Scientist: The target is a glutaredoxin domain-containing protein: METQPIKVYGTSWCGDCRRAKAVFAGLQVPYRWIDIDQNPQAAAFVKQVNRSLRRVPTIIFPDGTILVEPESDTLCAKLDKFQTQRD

The starting minibinder is: SPSPADEAFLERSFQQLSAIADSEDVAAFRTVKAENERIIASGVIKSEAIKALMRKGLRDFERHIRENFQ

Modelled complex:
Amino acid sequence: METQPIKVYGTSWCGDCRRAKAVFAGLQVPYRWIDIDQNPQAAAFVKQVNRSLRRVPTIIFPDGTILVEPESDTLCAKLDKFQTQRD
Amino acid sequence: SPSPADEAFLERSFQQLSAIADSEDVAAFRTVKAENERIIASGVIKSEAIKALMRKGLRDFERHIRENFQ
């Protein structure tokens, strides 16, 4: 059984997406970046999750948790919990 | 919830910005920004949520330009 990566959907020009990437990098938590500008199916998925709106970043965790446009503190807390489980 | 017509404005705005995201074309961004601001100001878009998301996209893109193409 393969562990699914944390997936971060967004665009290169989104400020909130850049801030989210900085949190991942600062905590050294790996993730898969999915650029919805380059992937119409990924863009459709983001809209489906967000009631037809392109809200980024949309972050999908292996446990099924979805965070949409999370504050940096909220994201940090979630990732800290995720890292503890990797101990 | 926003009407389909209002949602189409947001979709068009996002597509305009996405189309120029990898370019160094500051003039193209100025054209997109001016058009989107005019549409928002016209009152044709009724949803405040849609207008807010459009404004956020323009602010984010302006910062993206400043940080990457100055």

Colleague: Every structure and binding outcome we discuss is a computational prediction, not a measurement.

Scientist: Round one mutates the binder with Lys56→His + Glu67→Gly. The old residues form salt bridges with target Asp16 and Arg18, respectively. How does the variant fare against the start?

Colleague: It is predicted to fare worse, with no reliable binding pose. Losing both charge pairs is a plausible cause. The start remains the baseline.

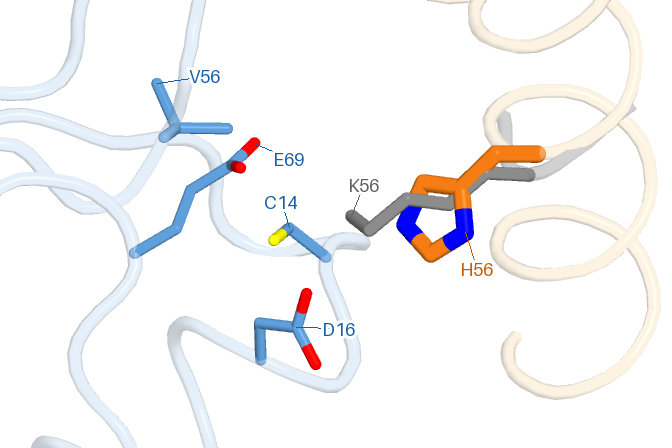
Lys56→His near target Asp16, with the old side chain gray, the new one orange and target residues blue. Throughout, dashed lines are the polar contacts of just the one model drawn; only those that persist from model to model count as bonds in the text.

Scientist: In Glu11→Arg + Glu67→Asp, Glu11 originally pairs with target Lys47 and Arg54, and Glu67 with target Arg18. Should I expect better or worse binding?

Colleague: Worse; predicted binding drops, and the pose is uncertain. Arginine probably repels that positive patch, though the shorter Asp67 may also contribute.

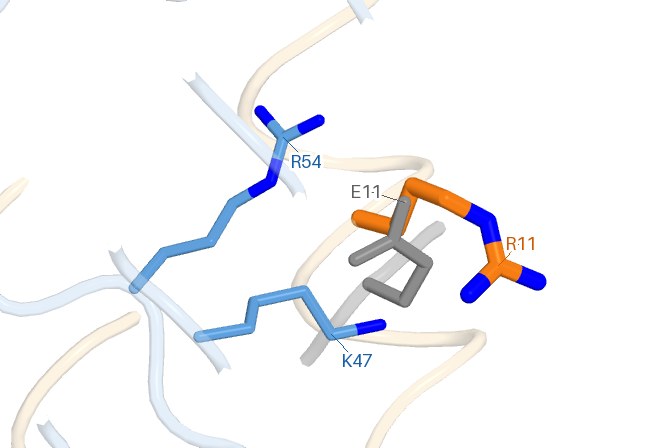
Glu11→Arg beside target Lys47 and Arg54.

Scientist: Binder Ser18 hydrogen-bonds to target Asp37, and Phe61 rests against target Trp13. After Ser18→Glu + Phe61→Val, is binding more or less avid?

Colleague: Less avid, the predictions suggest, with no clear placement. Glutamate may repel the aspartate, while valine offers the tryptophan less surface.

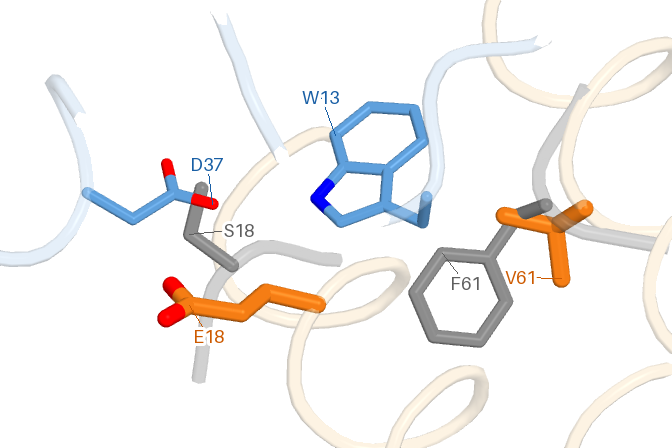
Ser18→Glu + Phe61→Val with target Trp13 and Asp37.

Scientist: How does Asp22→Arg + Arg63→Trp fare? Asp22 grazes target Ser12 and Gln38, while Arg63 sits near the target's similarly charged Arg18 and Arg19.

Colleague: Far better in the predictions, so it becomes the baseline. Arg22 lies against target Asp37, Trp63 brushes target Arg18, and binder His64 gains a hydrogen bond to the target's Ser12 backbone. The binder loses its Glu67 salt bridge and some Phe14 packing. Both mutations plausibly improve charge matching, but this round cannot separate them.

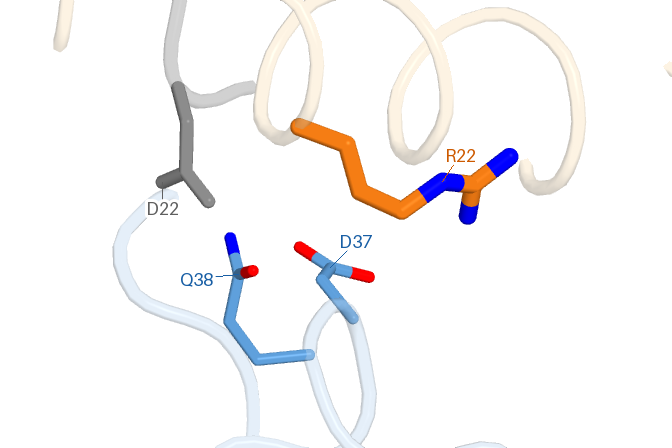
Asp22→Arg near target Asp37 and Gln38, with the old binder laid onto the new pose.

Scientist: I'm considering ordering Ala21→Ile + Lys56→His. Ala21 skims target Trp13 and Asp37, and Lys56 pairs with target Asp16. Better or worse than the baseline?

Colleague: Far worse; computed binding drops and no dependable pose emerges. The salt bridge is probably lost, and isoleucine may crowd the interface.

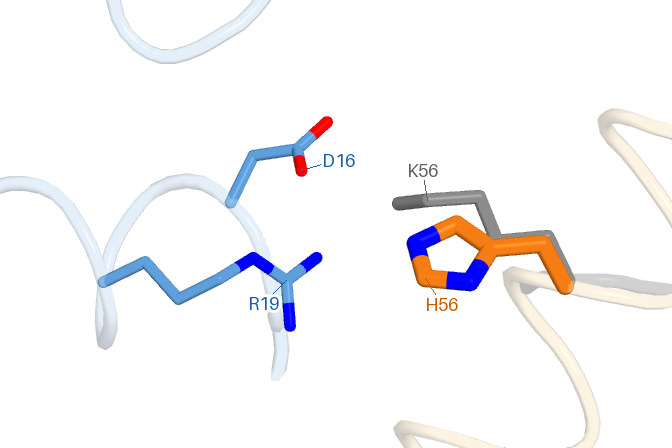
Lys56→His near target Asp16 and Arg19, with the variant laid onto the earlier pose.

Scientist: Gly57, in the binder's third helix, only just reaches target Trp13. Does Gly57→Phe bind more or less avidly?

Colleague: Less avidly, as modelled. The ring does pack against that tryptophan, and some packing appears elsewhere, but binder Asp60 loses its contact with target Trp13, and His64 its hold on target Ser12. The added bulk seems to displace its neighbours.

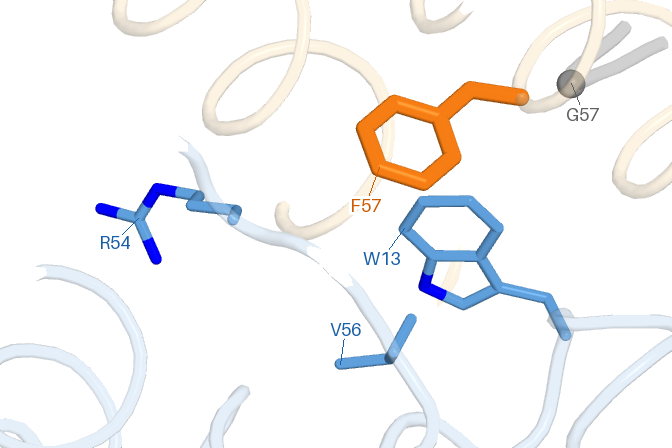
Gly57→Phe with target Trp13, Arg54 and Val56.

Scientist: Take Phe14→Asp + Arg22→Gly, in the first helix. The old residues lean on target Trp13 and Asp37, respectively. How does it compare?

Colleague: It is predicted to fare worse. Asp14 forms a salt bridge with target Arg54, while Gly22 makes no lasting contact. The new charge pair apparently cannot make up for removing both the ring and the arginine.

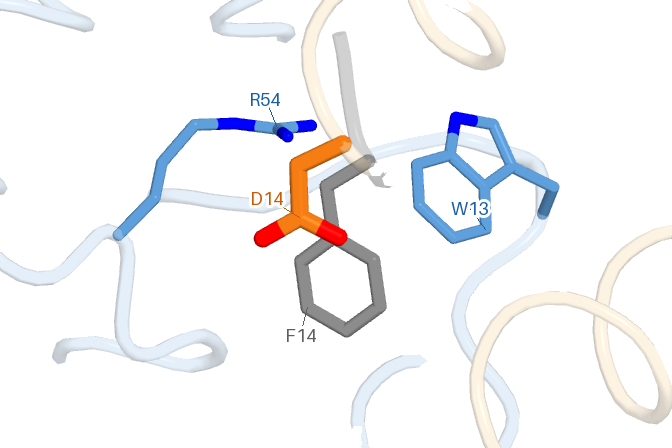
Phe14→Asp with target Trp13 and Arg54.

Scientist: Binder Ser18 hydrogen-bonds to target Asp37 and Arg54, and Gly57 grazes target Trp13. Would Ser18→Tyr + Gly57→Tyr bind better or worse?

Colleague: Far worse, by prediction, and the binder cannot be placed reliably. Large rings probably overfill one or both of these small sites.

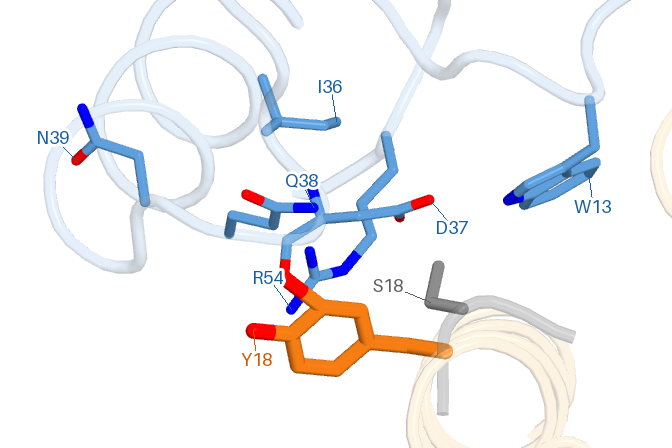
Ser18→Tyr among target Trp13, Ile36, Asp37 and Arg54.

Scientist: What about Arg22→Lys + His64→Asn? Arg22 contacts target Asp37, while His64 touches target Ser12 and Trp13 and bonds to the serine's backbone. More or less avid?

Colleague: Much less avid in the predictions, without a trustworthy pose. Asparagine may fail to reproduce the histidine ring's packing and hydrogen bond, but the lysine could also be responsible.

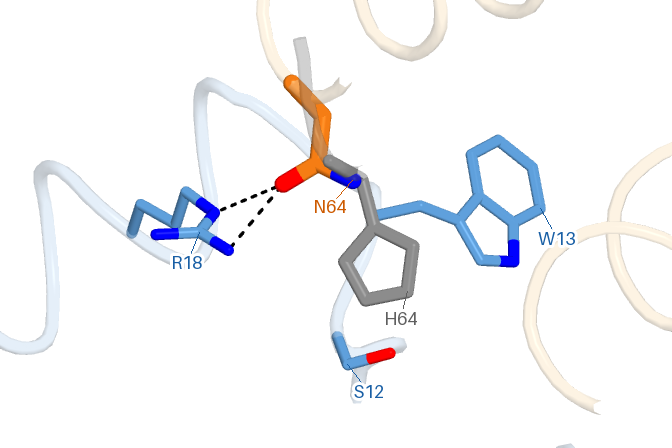
His64→Asn with target Ser12, Trp13 and Arg18.

Scientist: And how does Arg22→Lys + Phe61→Tyr fare, replacing the residues that sit against target Asp37 and Trp13?

Colleague: Far worse, as computed. Yet both contacts persist, Lys22 adds a hydrogen bond to the target's Asp37 backbone, and binder Phe14 gains packing. The contacts don't explain this result.

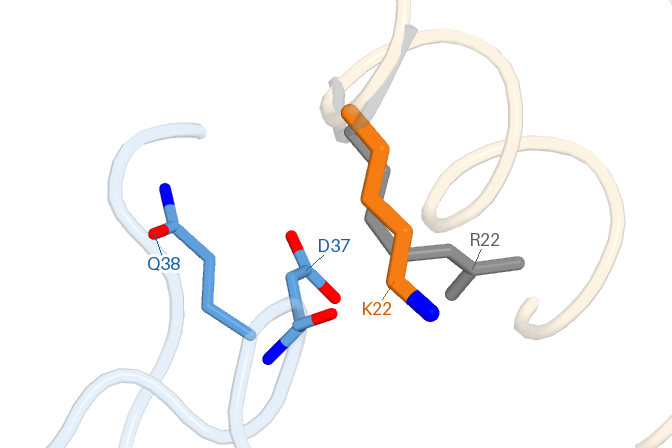
Arg22→Lys beside target Asp37 and Gln38.

Scientist: Suppose I order Arg22→Glu + Asp60→Pro. Arg22 meets target Asp37; Asp60 touches target Trp13 and Cys14 and hydrogen-bonds to the target's Gly15 backbone. Better or worse?

Colleague: Far worse; expected binding drops, with no settled pose. Glutamate would face another acid, and proline would remove the hydrogen-bonding side chain and could distort the third helix.

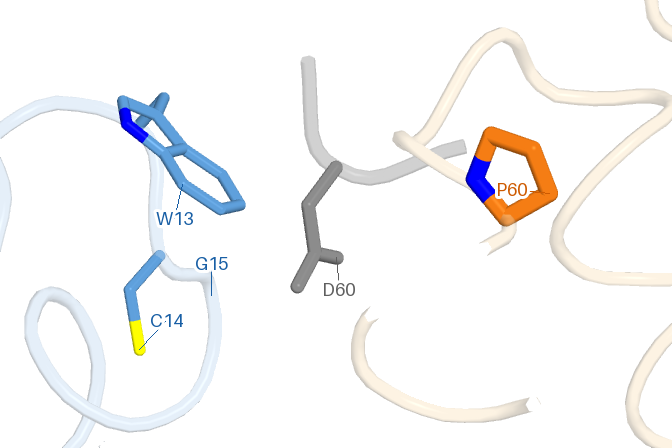
Asp60→Pro near target Trp13, Cys14 and Gly15, with the variant laid onto the earlier pose.

Scientist: The binder's Leu53 has no consistent target contact in the baseline. After Leu53→Glu, is binding more or less avid?

Colleague: More avid, the predictions say, and this becomes the baseline. Glu53 lies near target Glu69, a like charge, so the contacts offer no explanation for the gain.

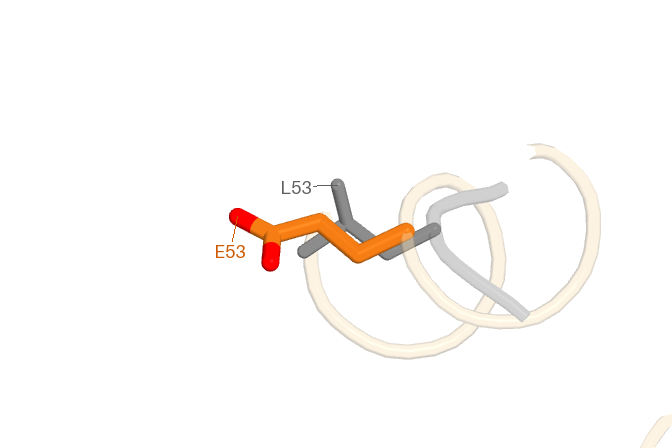
Leu53→Glu, with no target residue close enough to be drawn.

Scientist: Binder Glu7 rests on target Leu53, and Ser18 bonds to target Asp37 and Arg54. How does Glu7→Val + Ser18→Asp fare?

Colleague: It is predicted to fare far worse. Val7 keeps the leucine contact. Asp18 bonds to target Trp13 and pairs with target Arg54, but presses against target Asp37, and binder Glu11 loses its bridge to that arginine. Repulsion and competition between acids may be to blame, although Val7 cannot be excluded.

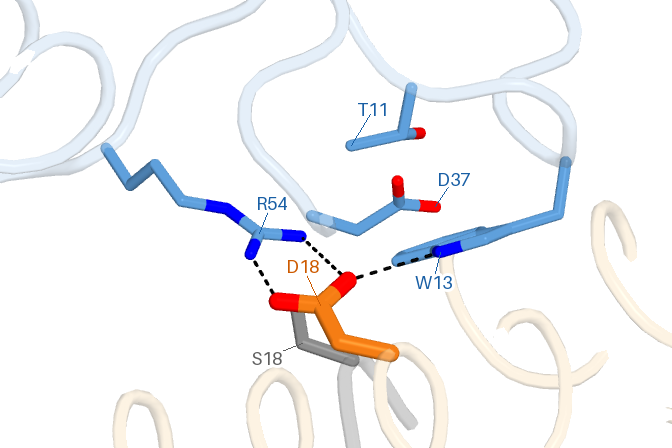
Ser18→Asp with target Thr11, Trp13, Asp37 and Arg54.

Scientist: Trp63 now lies against target Arg18. Does the reversal Trp63→Arg bind better or worse?

Colleague: Neither; predicted binding is about the same, and the baseline keeps tryptophan. Arg63 again approaches target Arg18 and Arg19, but binder Glu67 regains its salt bridge, perhaps offsetting the repulsion. This suggests Arg22 supplies most of round four's gain.

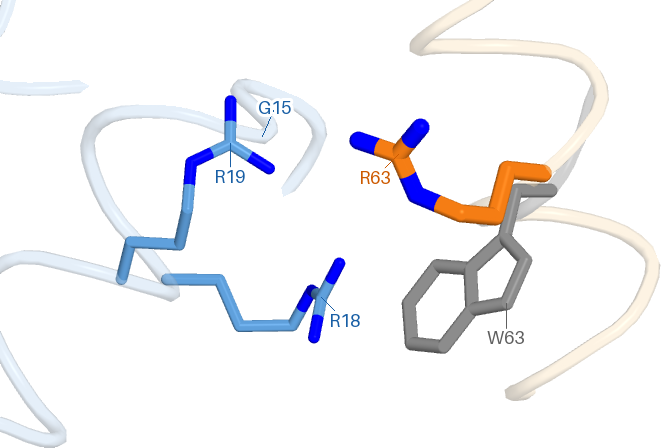
Trp63→Arg with target Gly15, Arg18 and Arg19.

Scientist: Binder Glu11 bridges target Lys47 and Arg54, and Gln15 just brushes that arginine. Is Glu11→Asp + Gln15→Asp more or less avid?

Colleague: Far more avid, as modelled, making it the baseline. Asp11 keeps both bridges and adds a backbone hydrogen bond with target Arg54, which also pairs with Asp15 but loses its bond to binder Ser18. Binder Leu10 gains packing against target Leu53, and Phe14 against target Thr11 and Ile36. Two acids a helical turn apart seem to suit this positive patch, though neither earns the credit alone.

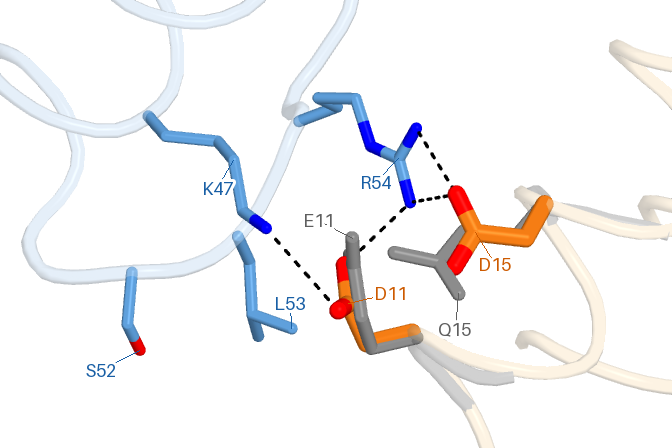
Glu11→Asp + Gln15→Asp with target Lys47, Leu53 and Arg54.

Scientist: How does Ala21→Gln + Lys56→Glu fare? Ala21 lightly touches target Trp13, Asp37 and Gln38, and Lys56 still pairs with target Asp16.

Colleague: Far worse in the predictions, leaving no convincing pose. The charge reversal probably turns attraction into repulsion, and glutamine may be too large for its site.

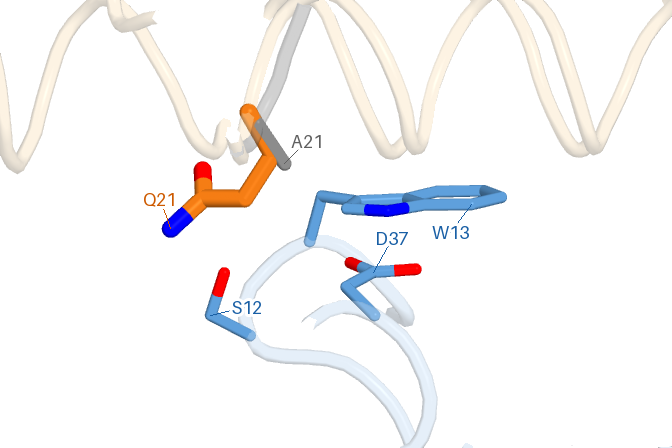
Ala21→Gln near target Ser12, Trp13 and Asp37, with the variant laid onto the earlier pose.

Scientist: Which design ranks best overall?

Colleague: The one carrying Glu11→Asp + Gln15→Asp + Asp22→Arg + Leu53→Glu + Arg63→Trp. It has a confidently modelled interface and is predicted to bind far better than the start. Its sequence is: SPSPADEAFLDRSFDQLSAIARSEDVAAFRTVKAENERIIASGVIKSEAIKAEMRKGLRDFEWHIRENFQ

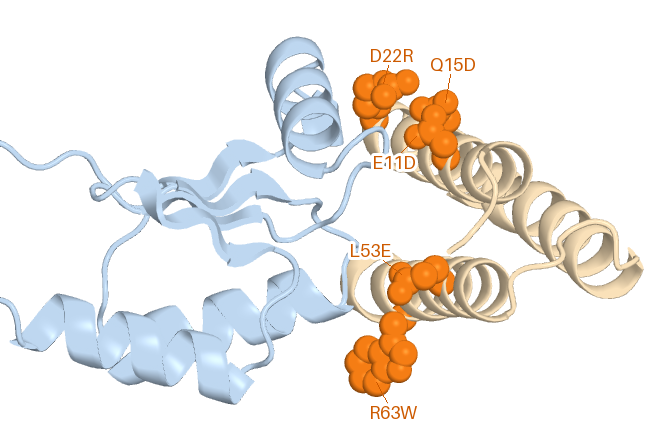
The final complex, with the target pale blue, the binder pale orange and side chains that differ from the start as orange spheres.

Scientist: So what does this target want from a binder?

Colleague: The predictions favor nonpolar packing around target Trp13, supplied by binder Phe14, Leu17 and Phe61. Binder Asp60 and His64 also touch that ring and hydrogen-bond to the nearby target backbone. Around this centre they favor matched charges: aspartates at binder positions 11 and 15 for the target's Lys47 and Arg54 patch, arginine at 22 for target Asp37, and lysine at 56 for target Asp16. Glutamate is preferred to leucine at binder position 53 for unclear reasons, while 63 accepts tryptophan or arginine.

They also favor keeping binder Ser18, Ala21 and Gly57 small. Variants with an acid at 18, proline at 60 or reversals of those matched charges rank lower, as does even the conservative Arg22→Lys + Phe61→Tyr. Most of these lessons come from paired mutations, so each position's share remains an inference.